Target, the 2Fe-2S ferredoxin from Cyanophyceae: MQSNSGIKVLICCNRTCRKSGSSRIFEIFKTNPIPEVEVIKVGCLGECGNGPMVLILPEEIWYWQVQPDEVSMIIQKHLRGHSPIKTMLYPKFHHN

Starting antibody Fv, numbered sequentially along each chain: VH: QVQLVQSGAEVKKPGSSVKVSCKASGGSFNGRLSHWVRQAPGQGLEYLGYILPRFNVTNYNEKFKGRVTITADKSTSTAYMELSSLRSEDTAVYYCARNAYGRGPGWMAYWGQGTMVTVSS VL: DVVMTQSPLSLPVTLGQPASISCRSSQSRLYSDSEYYLYWFQQRPGQSPRRLIYKASYRDSGVPDRFSGSGSGTDFTLKISRVEAEDVGVYYCMQIGRSSFTFGQGTKLEIK

All structures and binding effects were computed rather than measured.

## Candidate 1

Following heavy-chain F55W/P105T and light-chain R98Q, predicted binding was greatly reduced, and the starting Fv remained the working design. Heavy-chain F55 had rested on target L10, V42, G43 and L45, while heavy-chain P105 had only grazed the target. Light-chain R98 had lain against target I7 and hydrogen-bonded to H82 and the L79 backbone. The variant could not be placed reliably, so its contacts were unknown, and no single mutation could be blamed.

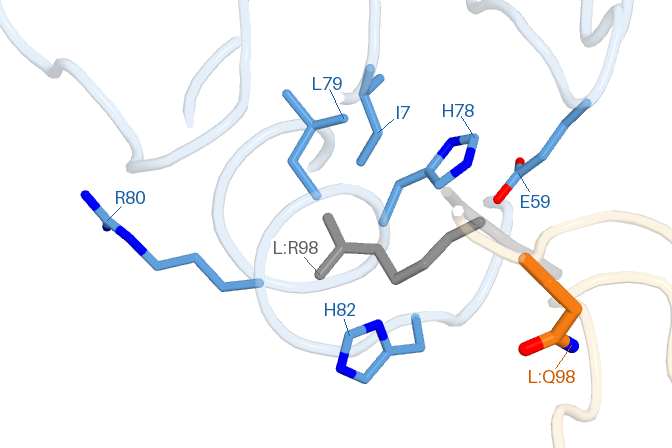
Light-chain R98Q laid onto the earlier pose, with the old side chain gray, the new one orange, and target I7, E59, L79 and H82 among the blue residues. Here and below, any dashes link polar atoms that lie close in one sampled model; the text goes by what most predictions agree on, which may be fewer bonds.

## Candidate 2

Computationally, the binder carrying light-chain K55Y bound comparably to the working design and was not kept. The CDR-L2 lysine had brushed target N96, whereas tyrosine leaned on H95. Heavy-chain N59 gained a hydrogen bond to the target G6 backbone, but light-chain D33 lost its salt bridge to target K86, perhaps offsetting the gains.

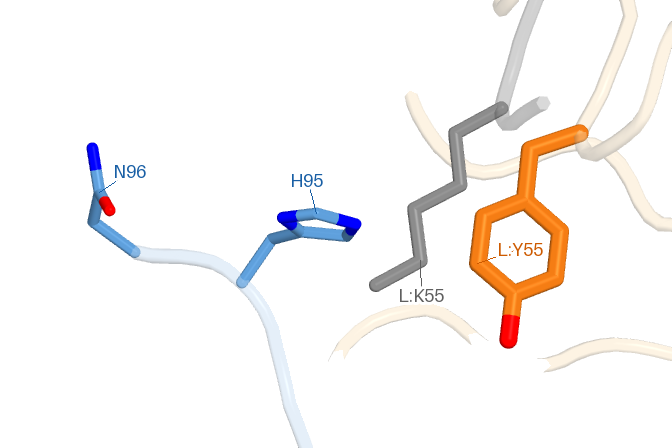
Light-chain K55Y beside target H95 and N96.

## Candidate 3

Our model suggested that heavy-chain L33I/T58A with light-chain R98W had little effect on recognition, and none was retained. Heavy-chain I33 still met target L57 and E60 but lost the backbone hydrogen bond to E60, and heavy-chain position 58 stayed peripheral. Light-chain W98 lay against target L79 and H82 without arginine's hydrogen bonds. A new backbone bond between heavy-chain G104 and target F93 may have partly compensated.

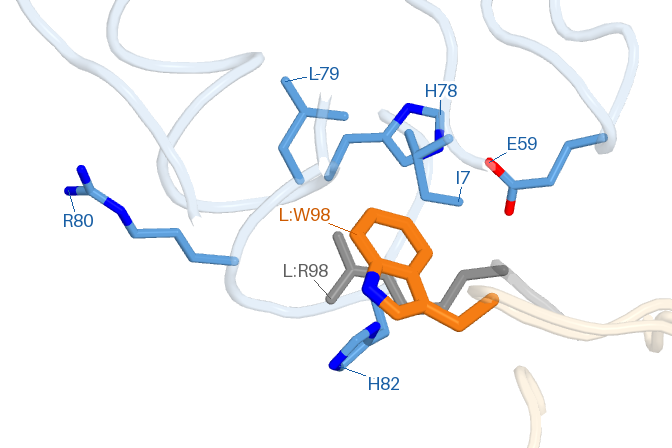
Light-chain R98W near target I7, E59, L79 and H82.

## Candidate 4

Relative to the working design, light-chain Y37R was predicted to bind about the same and was set aside. In CDR-L1, ring contact with target E59 gave way to a salt bridge with the same glutamate. The bridge from light-chain D33 to target K86 disappeared, suggesting that one charge pair had been traded for another.

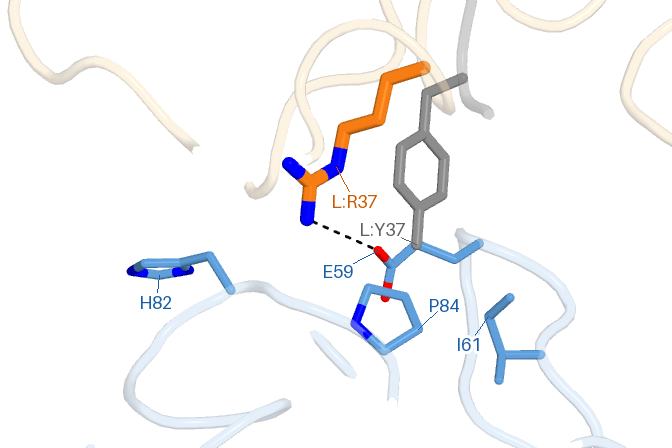
Light-chain Y37R with target E59, I61, H82 and P84.

## Candidate 5

Heavy-chain Y50K/T58Y/Y101N was expected to weaken binding and was dropped. Heavy-chain Y50 had covered target P58, and heavy-chain T58 had skimmed target K8. Heavy-chain Y101 had hydrogen-bonded to target E60 and W62 while contacting F93. Removing both rings plausibly cost buried surface, but the variant gave no dependable pose to confirm this.

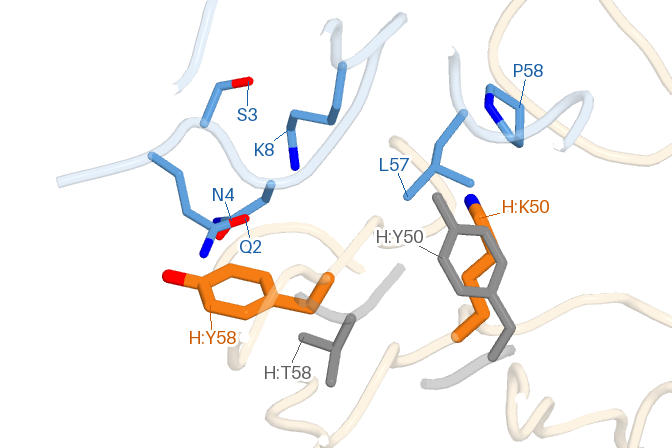
Heavy-chain Y50K/T58Y near target Q2, S3, N4, K8, L57 and P58.

## Candidate 6

Following heavy-chain W107H, predicted binding was greatly enhanced, and this became the working design. The CDR-H3 tryptophan had sat against target P58. Histidine instead contacted target E59 and hydrogen-bonded to its backbone, while light-chain Y37 gained contact with target H82. A smaller, polar ring apparently suited this acidic loop, whose backbone offered a hydrogen-bond partner that tryptophan had left unused.

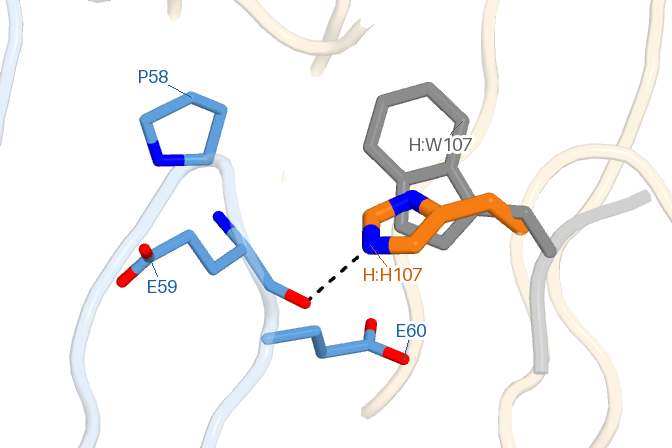
Heavy-chain W107H beside target P58, E59 and E60.

## Candidate 7

Computationally, heavy-chain F55V bound far more favorably than the working design and was carried forward with W107H. The CDR-H2 phenylalanine had spread across target V42, G43, C44 and L45, whereas valine met only the aliphatic V42 and L45. Its heavy-chain neighbours gained contacts, R54 with target G46 and V57 with target L10, although some contacts elsewhere were lost. The compact side chain may have let the whole loop settle onto this hydrophobic patch.

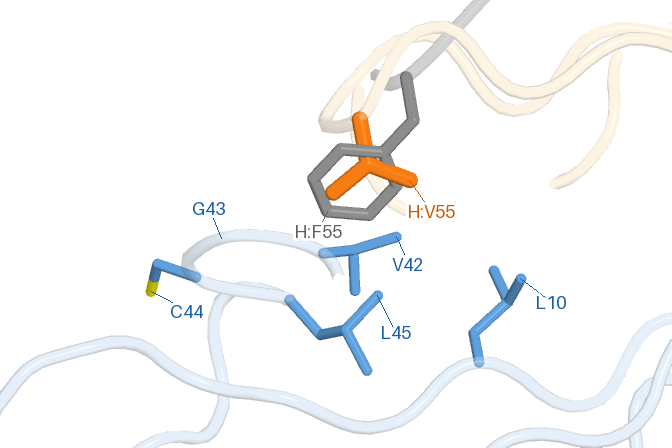
Heavy-chain F55V with target L10, V42, G43, C44 and L45.

## Candidate 8

Our model suggested that heavy-chain G104Y left recognition essentially unaffected, so glycine stayed. It had lain at the fringe of target F93 and H95, and tyrosine found no lasting partner. Target E60 gained a hydrogen bond from heavy-chain Y101 but lost its bond to the heavy-chain L33 backbone, so the added bulk seemed merely to reshuffle contacts.

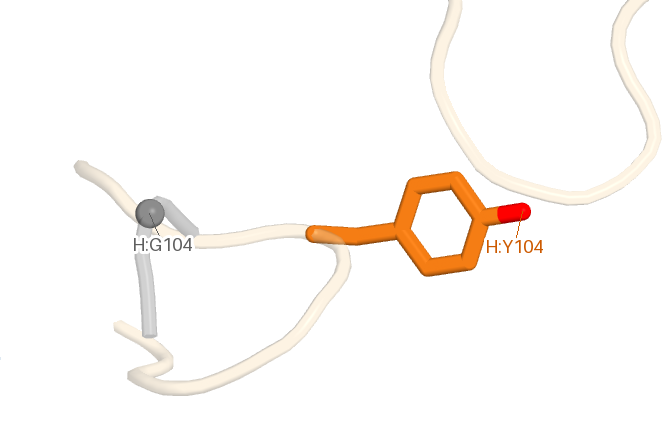
Heavy-chain G104Y, with the old binder laid onto the new pose and no target residue near enough to draw.

## Candidate 9

Relative to the working design, heavy-chain G31T/R54I/G102N was predicted to bind better, and all three mutations were adopted. Heavy-chain R54 had contacted target L45 and G46 and hydrogen-bonded to the L45 backbone; isoleucine kept only the packing against L45. Heavy-chain T31 lightly met target L45, E60 and W62, and heavy-chain N102 grazed target H95. An aliphatic partner may suit L45, but the contacts did not clearly explain the gain or assign it to one mutation.

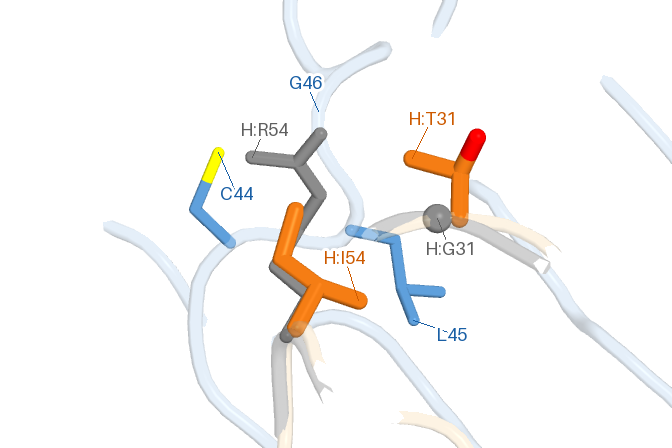
Heavy-chain G31T/R54I beside target C44, L45 and G46.

## Candidate 10

The heavy-chain reversion N102G was expected to leave binding unchanged, and N102 was retained. Both residues made only glancing contact with target H95. This suggested that the preceding gain had come from heavy-chain G31T, R54I or both.

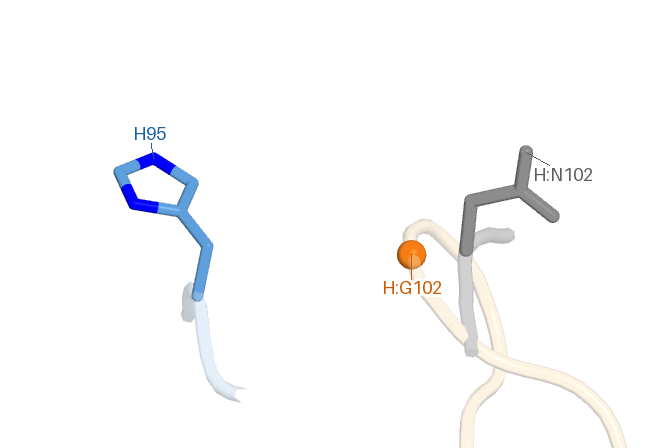
Heavy-chain N102G near target H95.

## Candidate 11

Following heavy-chain N30S and light-chain Y37F/Y58N, predicted binding was essentially unaltered, and the working design stood. Heavy-chain position 30 and light-chain position 58 had no persistent contact before or after. Without the hydroxyl, light-chain F37 lost the hydrogen bond to target E59, though its ring met E59 and I61. Light-chain R29 gained a salt bridge to target E59 while light-chain S32 lost its bonds to target H82, possibly an even exchange.

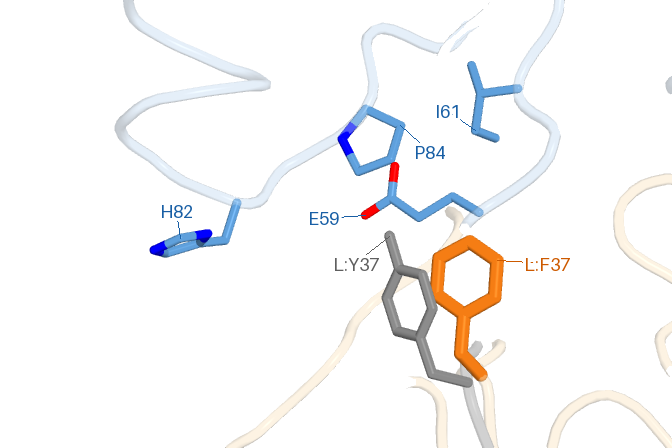
Light-chain Y37F with target E59, I61, H82 and P84.

## Candidate 12

Computationally, light-chain K55N bound much like the working design and was not adopted. Neither lysine nor asparagine engaged the target consistently, which probably explained why removing the charge mattered so little.

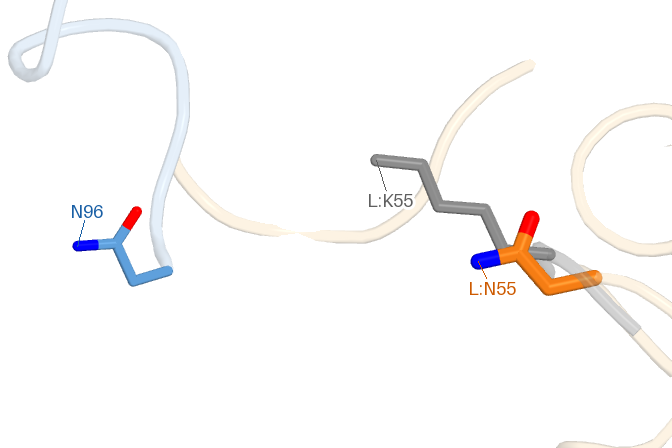
Light-chain K55N with target N96.

## Candidate 13

Our model suggested that heavy-chain Y101H did not appreciably affect recognition, and tyrosine was kept. In the working design, this CDR-H3 residue rested only on target F93. Histidine did the same, so a smaller aromatic ring appeared sufficient.

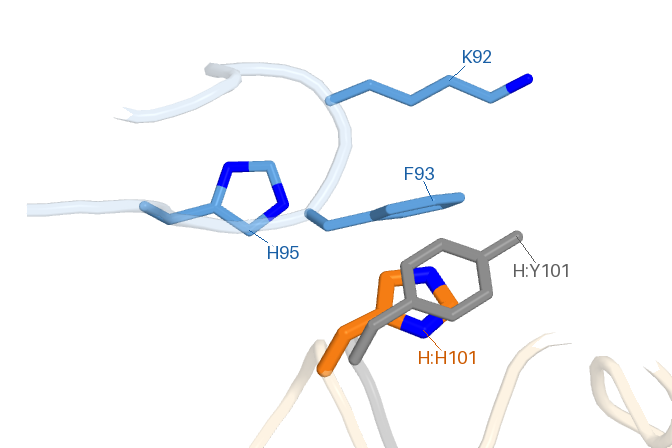
Heavy-chain Y101H beside target K92, F93 and H95.

## Candidate 14

Relative to the working design, heavy-chain T31F was predicted to bind worse and was rejected. The CDR-H1 threonine had only skirted target L45, E60 and W62. Phenylalanine pressed against target L45 and G46, and heavy-chain R32 gained a salt bridge to target E60. These added contacts did not explain the loss, though a large ring may have crowded a patch already occupied by CDR-H2.

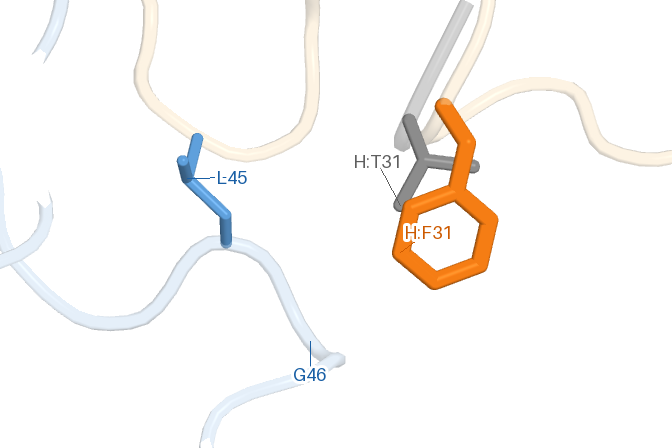
Heavy-chain T31F next to target L45 and G46.

## Candidate 15

Heavy-chain Y50F/I54W with light-chain R98H was expected to weaken binding and was discarded. Heavy-chain F50 preserved contact with target L57 and P58, while heavy-chain W54 stayed on target L45 and added a hydrogen bond to the C44 backbone. Light-chain R98 had contacted target I7, formed a salt bridge with E36 and hydrogen-bonded to H82, but histidine scarcely reached the target. Light-chain S32 also lost its bonds to target H82. The light-chain losses offered a plausible cause, although no mutation was isolated.

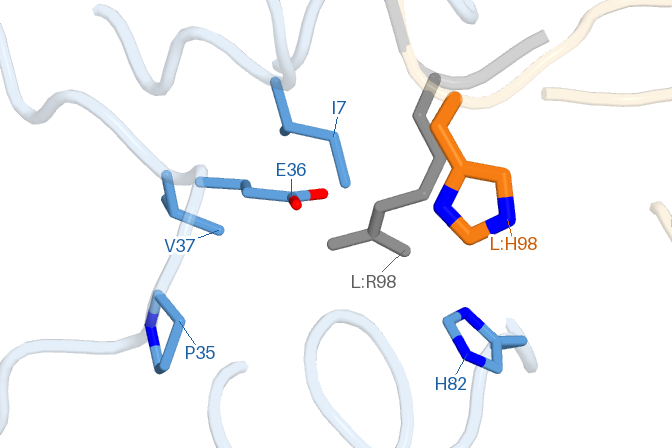
Light-chain R98H near target I7, P35, E36, V37 and H82.

## Candidate 16

Following light-chain R98Y, modelled binding was about the same, and arginine remained. Tyrosine gave up the salt bridge to target E36 and the hydrogen bond to H82. Instead it lay along target S3, N4, I7 and H82, hydrogen-bonded to Q2 and paired its backbone with that of I7. Engaging the target's N-terminal segment apparently made up for the lost charge pair.

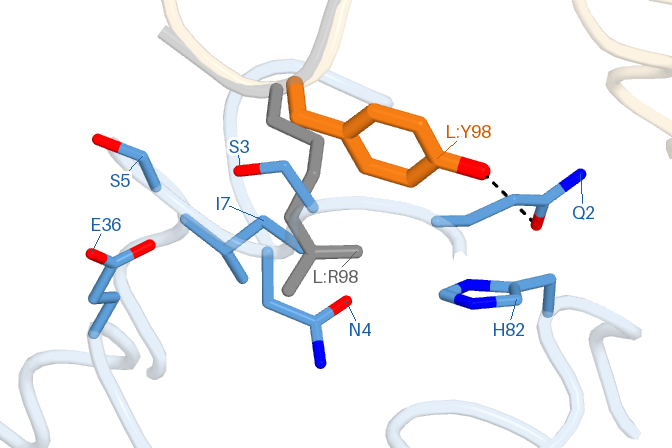
Light-chain R98Y with target Q2, S3, N4, I7, E36 and H82.

## Candidate 17

Computationally, heavy-chain Y50T bound unfavorably compared with the working design and was not kept. The CDR-H2 tyrosine had covered target L57 and P58, whereas threonine held no stable contact. The backbone bond from heavy-chain L33 to target E60 was also lost. Threonine was probably too short to reach this nonpolar surface.

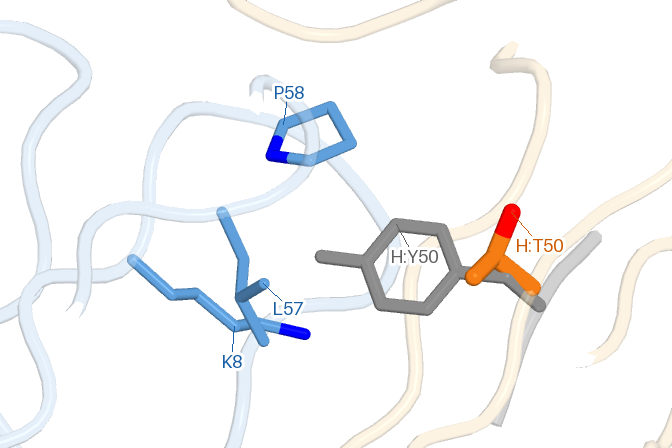
Heavy-chain Y50T near target K8, L57 and P58.

## Candidate 18

Our model suggested that heavy-chain R32I/V55L/H107V severely hindered recognition, and it was dropped. Heavy-chain I32 lost arginine's contact with target F93, while heavy-chain L55 still met target V42 and L45. Heavy-chain V107 could not make histidine's hydrogen bonds to the backbone of target P58 and E59. Heavy-chain V57 also left target L10. The result fitted a role for the histidine's bonds, but any of the mutations could have contributed.

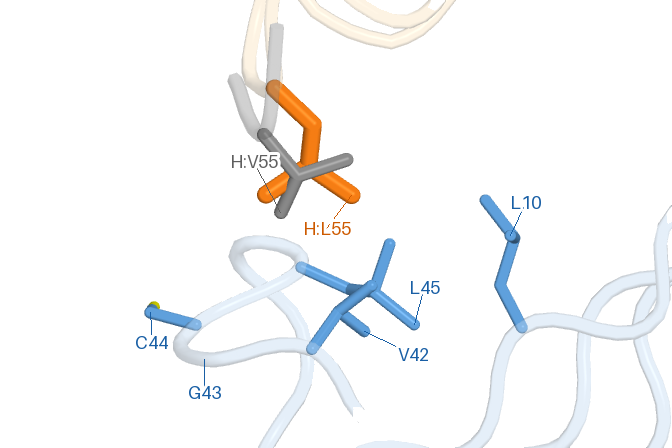
Heavy-chain V55L with target L10, V42, G43, C44 and L45.

## Final design and target preferences

The best design was candidate 9, carrying heavy-chain G31T/R54I/F55V/G102N/W107H and the original light chain. It was predicted to bind far better than the starting Fv, with a confidently modelled interface.

Final sequence: VH: QVQLVQSGAEVKKPGSSVKVSCKASGGSFNTRLSHWVRQAPGQGLEYLGYILPIVNVTNYNEKFKGRVTITADKSTSTAYMELSSLRSEDTAVYYCARNAYNRGPGHMAYWGQGTMVTVSS VL: DVVMTQSPLSLPVTLGQPASISCRSSQSRLYSDSEYYLYWFQQRPGQSPRRLIYKASYRDSGVPDRFSGSGSGTDFTLKISRVEAEDVGVYYCMQIGRSSFTFGQGTKLEIK

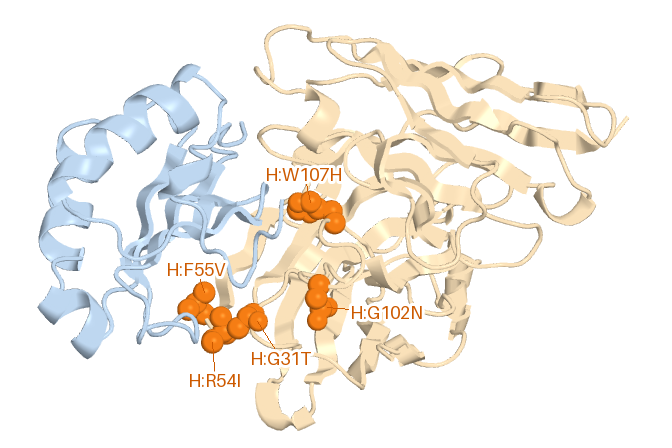
The whole final complex, with the target pale blue, the binder pale orange and side chains differing from the start as orange spheres.

The predictions favored a binder centred on target L57 to E60. A ring at heavy-chain position 50 covered target L57 and P58, supported by heavy-chain L33 and light-chain I96 and F101. The acidic part of this stretch took hydrogen bonds: heavy-chain H107 bonded to the backbone of target P58 and E59, heavy-chain N99 to target E60, and light-chain Y37 to target E59. On the patch formed by target L10, V42 and L45, the predictions favored compact aliphatic side chains, most clearly heavy-chain V55, flanked by I54 and V57.

The edges were more permissive. Target F93, also contacted by heavy-chain R32, accepted tyrosine or histidine at heavy-chain position 101. Light-chain position 98 accepted arginine or tyrosine, both long enough to reach target I7 and H82. Mutations at heavy-chain positions 102 and 104 or light-chain position 55 made little predicted difference.

On the heavy chain, the predictions argued against phenylalanine at positions 31 and 55, tryptophan at 107 and a short side chain at 50. They favored matching size and polarity to each site over simply adding bulk or contacts.